Design review of a minibinder against a Clostridium IS110 family transposase

Target sequence: MNNTLTTTLFIGIDVSSKSNYVVALDFFGNKLLSFDASNNLPGSEKIVANITSCLKENNFTHLTIAMESTSFYSWHIANTLATHDALLWLKPKIYCLNPRVICAYKKSFVDIDKTDPKDAFVIADFARVGKITSAPWKG

Starting binder: SERRRELYREYRRKAQELWEESKKLYEKYKDSDDESIKDYISEVFEKKADELRKELKSLLAQA

All structures and binding outcomes here were predicted by computation, and none was measured.

Trial 1. The binder's Gln16 was changed to Glu, and Glu46 to Lys. Gln16, on helix 1, had hydrogen-bonded to target His76, while Glu46, on helix 2, had no steady contact. With both edits in place, predicted binding rose, and this became the incumbent. Glu16 kept the hydrogen bond and also packed on target Leu41, while Lys46 stayed free. A carboxylate may suit the histidine better, though the edits were not separated here.

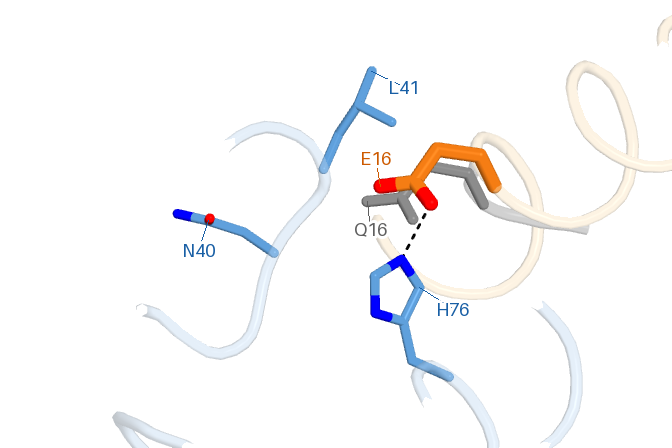
Gln16 to Glu beside target Asn40, Leu41 and His76, with the old side chain gray, the new one orange and target residues blue. These views use one predicted model apiece and draw its polar contacts as dashes; the text counts only contacts that most of the models share.

Trial 2. Tyr11 went to Met, Glu16 and Glu20 to Leu, and Tyr26 to Phe. On the target, Tyr11 had hydrogen-bonded to Asn79 and touched Thr83, Glu16 had met Leu41 and His76, Glu20 had grazed Asn40 and Leu41, and Tyr26 had lain against Phe72 and Tyr73. Upon these edits, the modelled complex formed far less readily. No reliable pose emerged. Losing the hydrogen-bonding groups at 11 and 16 plausibly contributed.

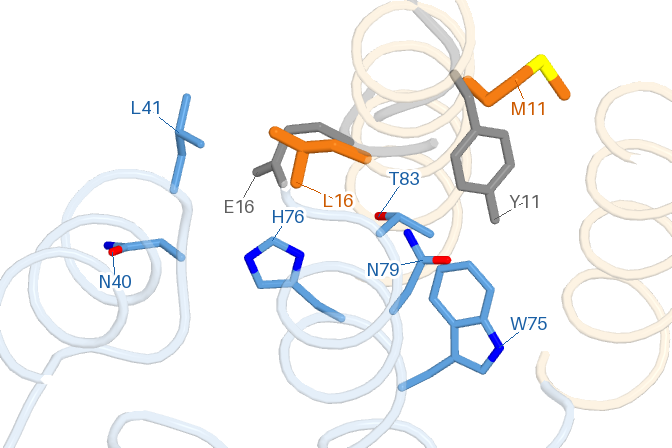
Glu16 to Leu and Tyr11 to Met near target Leu41, His76, Asn79 and Thr83.

Trial 3. Arg53, on helix 2 and only brushing target Gly139, went to Lys. Introduced into the incumbent, the edit was predicted to be about neutral, and it was not kept. Lys53 lightly touched target Asn79, Thr83 and Lys138, and the binder's Lys46 gained a hydrogen bond to the target's Gly139 backbone. Either long cation seemed adequate here.

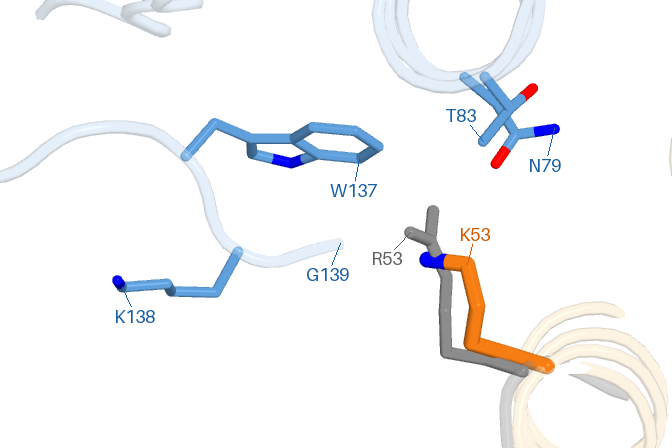
Arg53 to Lys near target Asn79, Thr83, Lys138 and Gly139.

Trial 4. Glu16 and Glu27 both went to Lys. They had hydrogen-bonded to target His76 and Tyr73, respectively. If these edits were made, binding would probably be severely compromised. The binder could no longer be placed with confidence, perhaps because two hydrogen-bond acceptors had become positively charged donors.

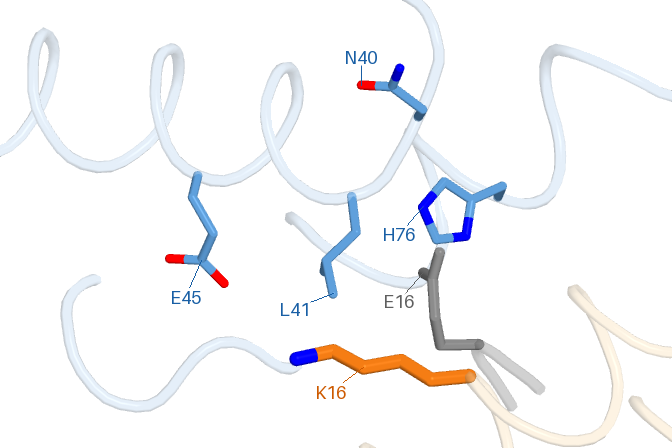
Glu16 to Lys near target Leu41, Glu45 and His76.

Trial 5. Trp19, which had packed among target Phe72, Tyr73, Trp75 and His76 from the middle of helix 1, went to Asn. With Asn19 in place, predicted binding fell sharply. No dependable pose remained. A small amide presumably could not replace the broad indole against this aromatic cluster.

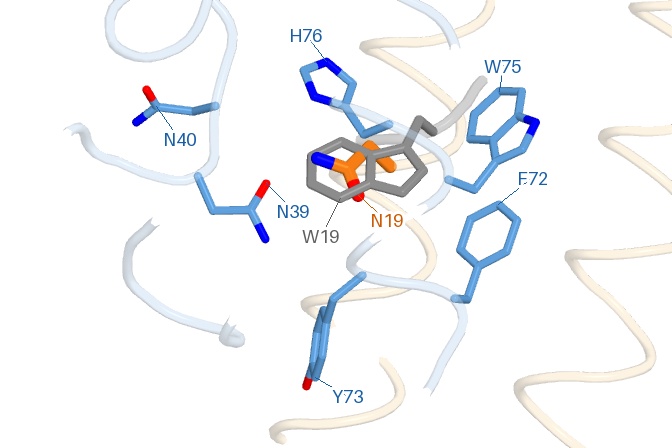
Trp19 to Asn among target Phe72, Tyr73, Trp75 and His76.

Trial 6. Glu16, the partner of target Leu41 and His76, went to Lys on its own. Upon this edit, the complex was predicted to form much less readily. Lys16 still touched both residues but lost the hydrogen bond. The binder's Arg9 also left target Asp85, and Lys23 lost its bond to the target's Asn39 backbone. The charge reversal at 16 was therefore enough for a large loss without the edit at 27.

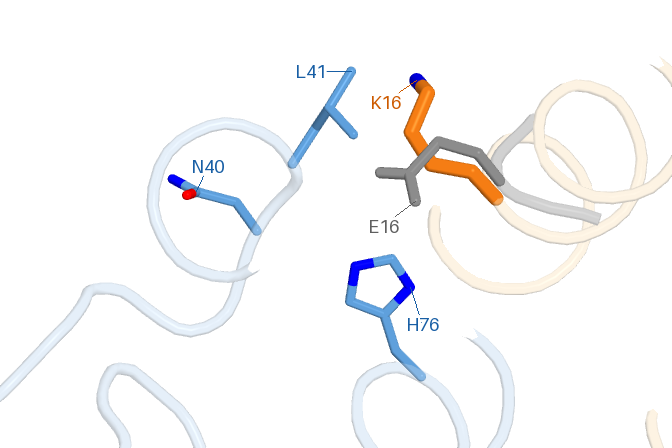
Glu16 to Lys beside target Asn40, Leu41 and His76.

Trial 7. Arg12, on helix 1, went to Met. It had formed a salt bridge with target Asp85, hydrogen-bonded to the Thr83 backbone and packed on Thr83 and His84. Introduced into this binder, Met12 was a predicted setback. It retained only the His84 contact. The binder's Arg4 took up a salt bridge with target Asp85 amid other shifts nearby, but this apparently did not make up for the missing charge at 12.

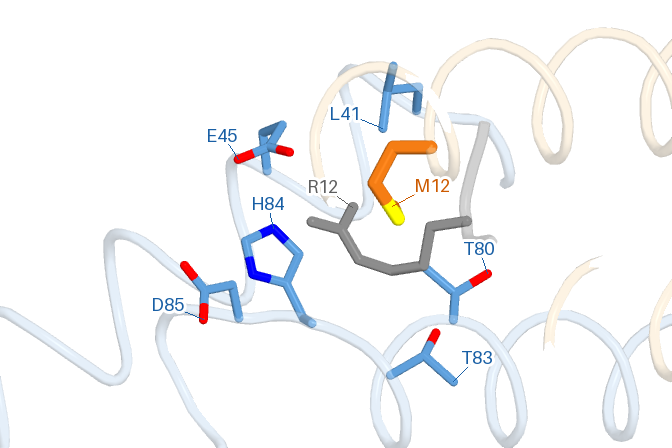
Arg12 to Met near target Thr83, His84 and Asp85.

Trial 8. Arg12 went to Tyr, and Tyr26 to Leu. The arginine had held target Thr83, His84 and Asp85, and the tyrosine had covered target Phe72 and Tyr73. Were both edits made, binding would probably be badly impaired. Tyr12 packed on target Thr80 and His84 without a salt bridge. Leu26 reached only Phe72, and neighboring Glu27 also lost its hold on target Tyr73. Weakening two separate patches likely explained the size of the loss.

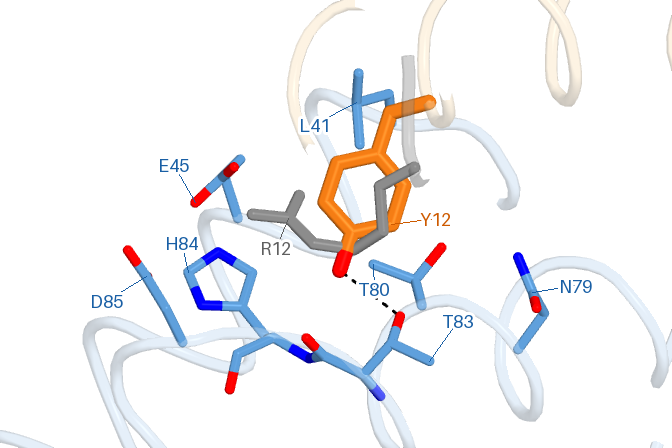
Arg12 to Tyr near target Thr80, His84 and Asp85.

Trial 9. Trp19, set in the target's aromatic cluster, went to Ile. With Ile19 in place, computed binding dropped steeply. No credible pose was found. Since Asn had fared similarly, hydrophobicity alone seemed insufficient, and the size and flat face of the indole probably mattered.

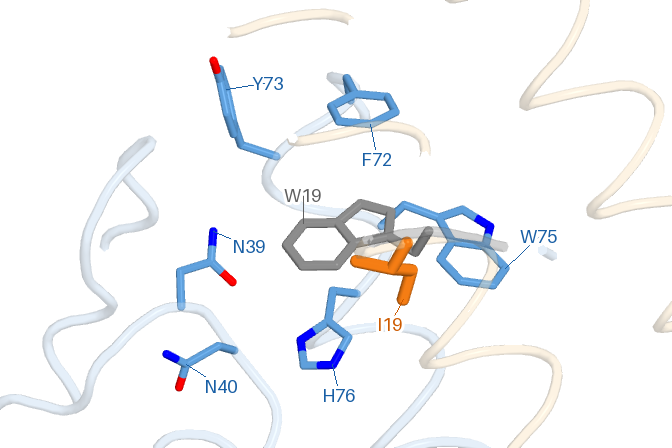
Trp19 to Ile, laid onto the incumbent's pose, near target Phe72, Tyr73, Trp75 and His76.

Trial 10. Arg12, salt-bridged to target Asp85 and bonded to the Thr83 backbone, went to His. Upon this edit, the modelled complex formed less readily. His12 packed on target Thr80 and His84 but made neither polar interaction. Shorter and mostly uncharged, it probably lacked what Met and Tyr had lacked, a positive charge within reach of the aspartate.

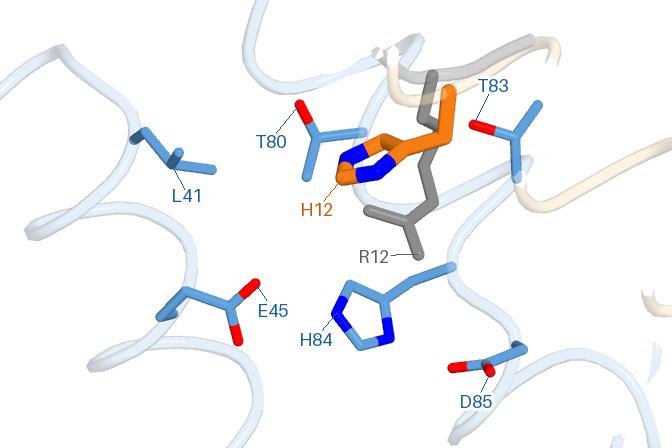
Arg12 to His near target Thr80, His84 and Asp85.

Trial 11. Asp50, on helix 2 and without a steady target contact, went to Asn. Introduced into this binder, the edit was a predicted improvement, and it gave the new incumbent. Asn50 packed on target Trp75, where a neutral amide may be easier to bury than a carboxylate. Helix 1 contacts shifted too. Arg12 gained target Leu41 and a second salt bridge, to Glu45. Tyr8 traded target Thr83 for Asp85, which Arg5 and Arg9 no longer packed on.

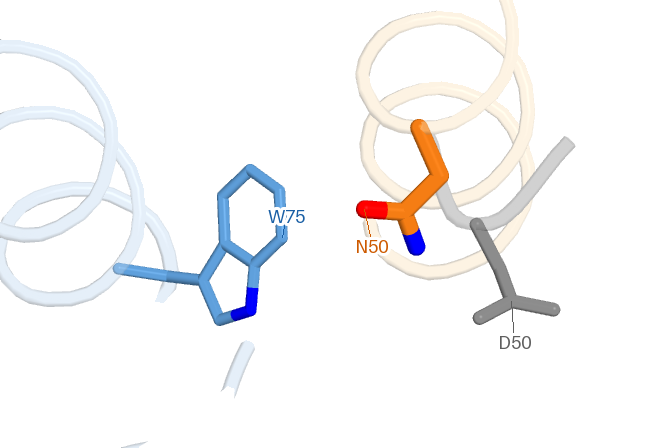
Asp50 to Asn beside target Trp75.

Trial 12. Tyr8 went to Ala, and Phe45 to Tyr. Tyr8, early in helix 1, had packed on target Asp85 and Leu88, and Phe45, on helix 2, on target Phe72, Trp75 and His76. If the pair were adopted, binding would probably be compromised. Ala8 lost Leu88, whereas Tyr45 kept its packing and added a hydrogen bond to His76. Despite further gains by Trp19 and Arg53, the missing ring at 8 may have dominated, though neither edit was tested alone.

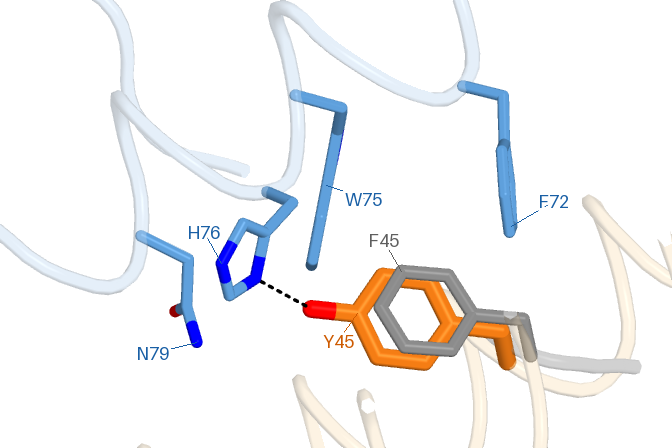
Phe45 to Tyr near target Phe72, Trp75 and His76.

Trial 13. Tyr8 went to Ala, Arg12 to Met, Glu16 to Asp and the binder's Asp39 to Glu. On the target, Tyr8 had covered Asp85 and Leu88, Arg12 had bridged Glu45 and Asp85, and Glu16 now lay against Asn40 and bonded to the Leu41 backbone. Asp39, on helix 2, had been free. With these edits in place, predicted binding fell heavily. Ala8 made no steady contact and Met12 lost both salt bridges, the likeliest causes. Asp16 kept its contacts and added a bond to target His76, and Glu39 remained free.

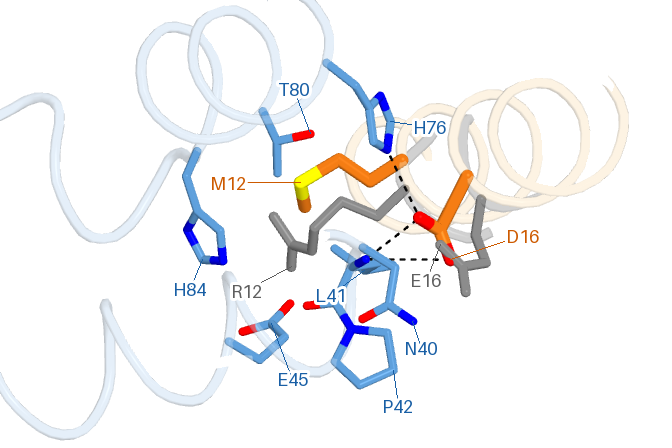
Arg12 to Met and Glu16 to Asp near target Leu41, Glu45, His76 and His84.

Trial 14. Arg5 went to Asn, Trp19 to Asp, and Tyr26 and Lys46 to Trp. On the target, Arg5 had skimmed Asp85, Trp19 had bonded to the Asn39 backbone and packed on Phe72, Tyr73 and His76, Tyr26 had touched Phe72 and Tyr73, and Lys46 had reached Trp75. Upon these edits, the complex was expected to form far less readily. Its pose was unresolved. Given the single edits at 19, losing that indole could have sufficed, so little was learned about the rest.

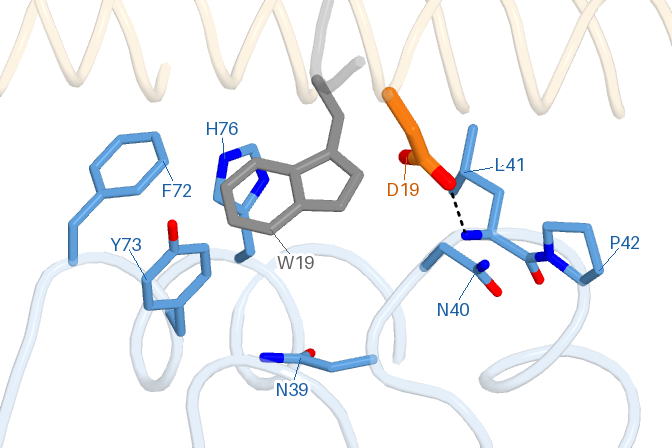
Trp19 to Asp near target Asn39, Phe72, Tyr73 and His76.

Trial 15. Arg12 and Glu16 went to Asp, Glu20 to Arg, and Arg53 to Glu. On the target, Arg12 had paired with Glu45 and Asp85, Glu16 had held Asn40 and Leu41, Glu20 had brushed Asn39 and Asn40, and Arg53 now bonded to Asn79 and packed on Thr83. Introduced together, the edits were a major predicted setback. No trustworthy pose resulted. Repulsion between Asp12 and the two target acids was plausible, but three charges had been reversed at once.

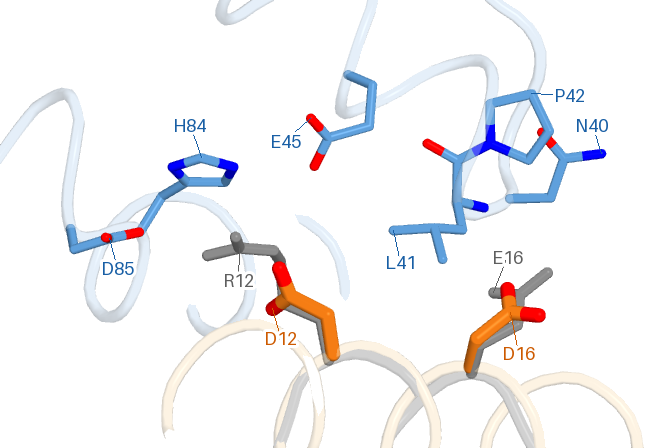
Arg12 to Asp and Glu16 to Asp, laid onto the incumbent's pose, near target Leu41, Glu45 and Asp85.

Trial 16. Glu20 went to Gln, Ser36 to Glu, Arg53 to Lys and Lys57 to Phe. Glu20 had grazed target Asn39 and Asn40, Arg53 had held target Asn79 and Thr83, and the other two, on helix 2, had no steady contact. If these edits were made, binding would probably be improved, so all four entered the incumbent. Gln20 and Lys53 repeated their predecessors' contacts, while Glu36 and Phe57 stayed free. The contacts did not explain the gain, and no single edit could be credited.

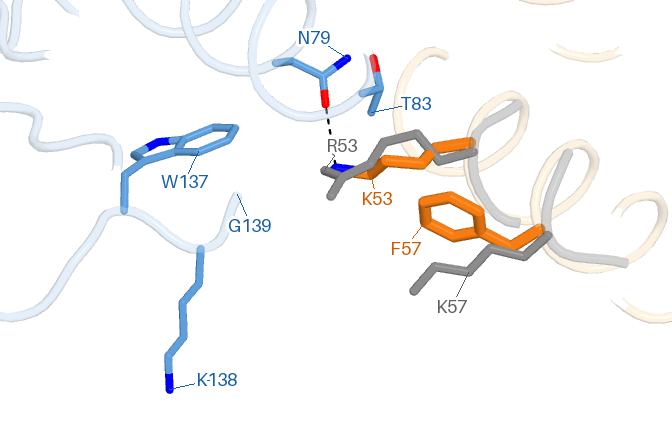
Arg53 to Lys and Lys57 to Phe, with target Asn79, Thr83, Trp137 and Lys138.

Trial 17. Tyr8, resting on target Asp85 and Leu88, went to Met. With Met8 in place, predicted binding fell greatly. Met8 touched Thr83 and Asp85 but missed Leu88, as Ala had. Contacts changed along helix 1, with Tyr11 leaving target Thr83, Arg12 leaving target Leu41, and Trp19 moving its backbone bond from target Asn39 to Phe72. The ring may have helped seat the whole helix.

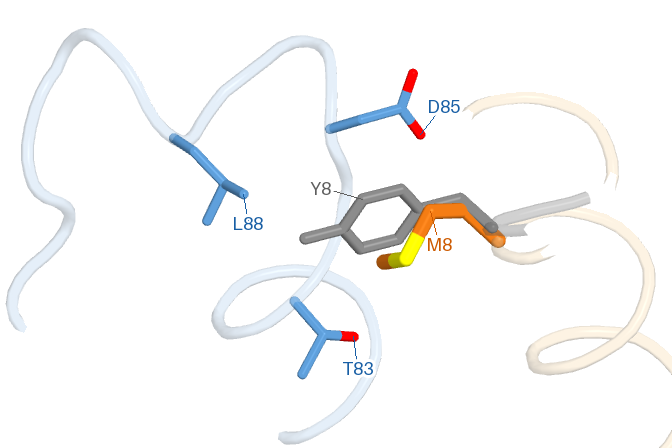
Tyr8 to Met near target Thr83, Asp85 and Leu88.

Trial 18. Glu16, packed on target Asn40 and Leu41 and bonded to the Leu41 backbone, went back to Gln. Upon this edit, the modelled complex formed much less readily. Gln16 made the same contacts, although Arg12 lost target Leu41 and Lys23 switched its backbone bond from target Asn39 to Ser17. With shape nearly unchanged, the result pointed to the negative charge, in agreement with trials 1 and 6.

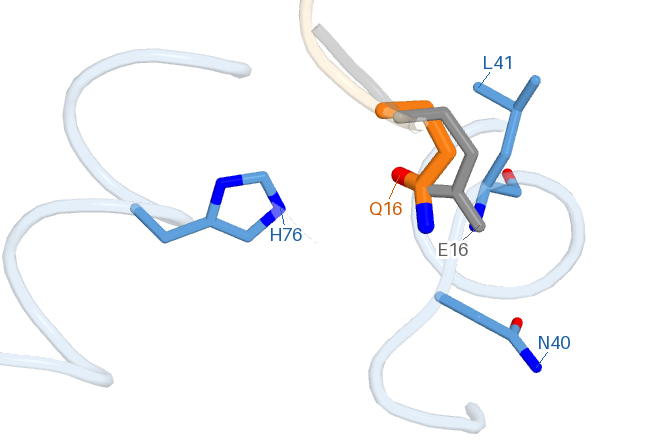
Glu16 to Gln beside target Asn40, Leu41 and His76.

The best design was the incumbent from trial 16, which carried Glu16, Gln20, Glu36, Lys46, Asn50, Lys53 and Phe57. It had a confidently modelled interface and was predicted to bind far better than the starting binder.

Final binder: SERRRELYREYRRKAEELWQESKKLYEKYKDSDDEEIKDYISEVFKKKANELKKELFSLLAQA

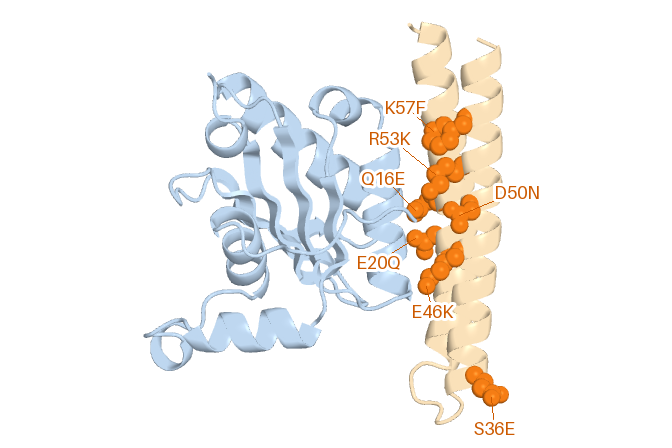
The final complex, with the target pale blue, the binder pale orange and side chains that differ from the start as orange spheres.

The predictions favored a binder that covered the target's aromatic cluster of Phe72, Tyr73, Trp75 and His76, with Trp19 at the center. On helix 1 they also favored a tyrosine ring at 8 reaching target Leu88, a long cation at 12 between target Glu45 and Asp85, and an acid at 16 beside target Asn40 and Leu41. On helix 2 they preferred neutral Asn to Asp at 50, against target Trp75, and accepted Arg or Lys at 53. The binder's Tyr11, Tyr26, Glu27 and Phe45 also carried the interface, but were never edited alone. The edits to avoid, on these predictions, were shrinking Trp19, removing the ring at 8, and neutralizing or reversing the charge at 12 or 16.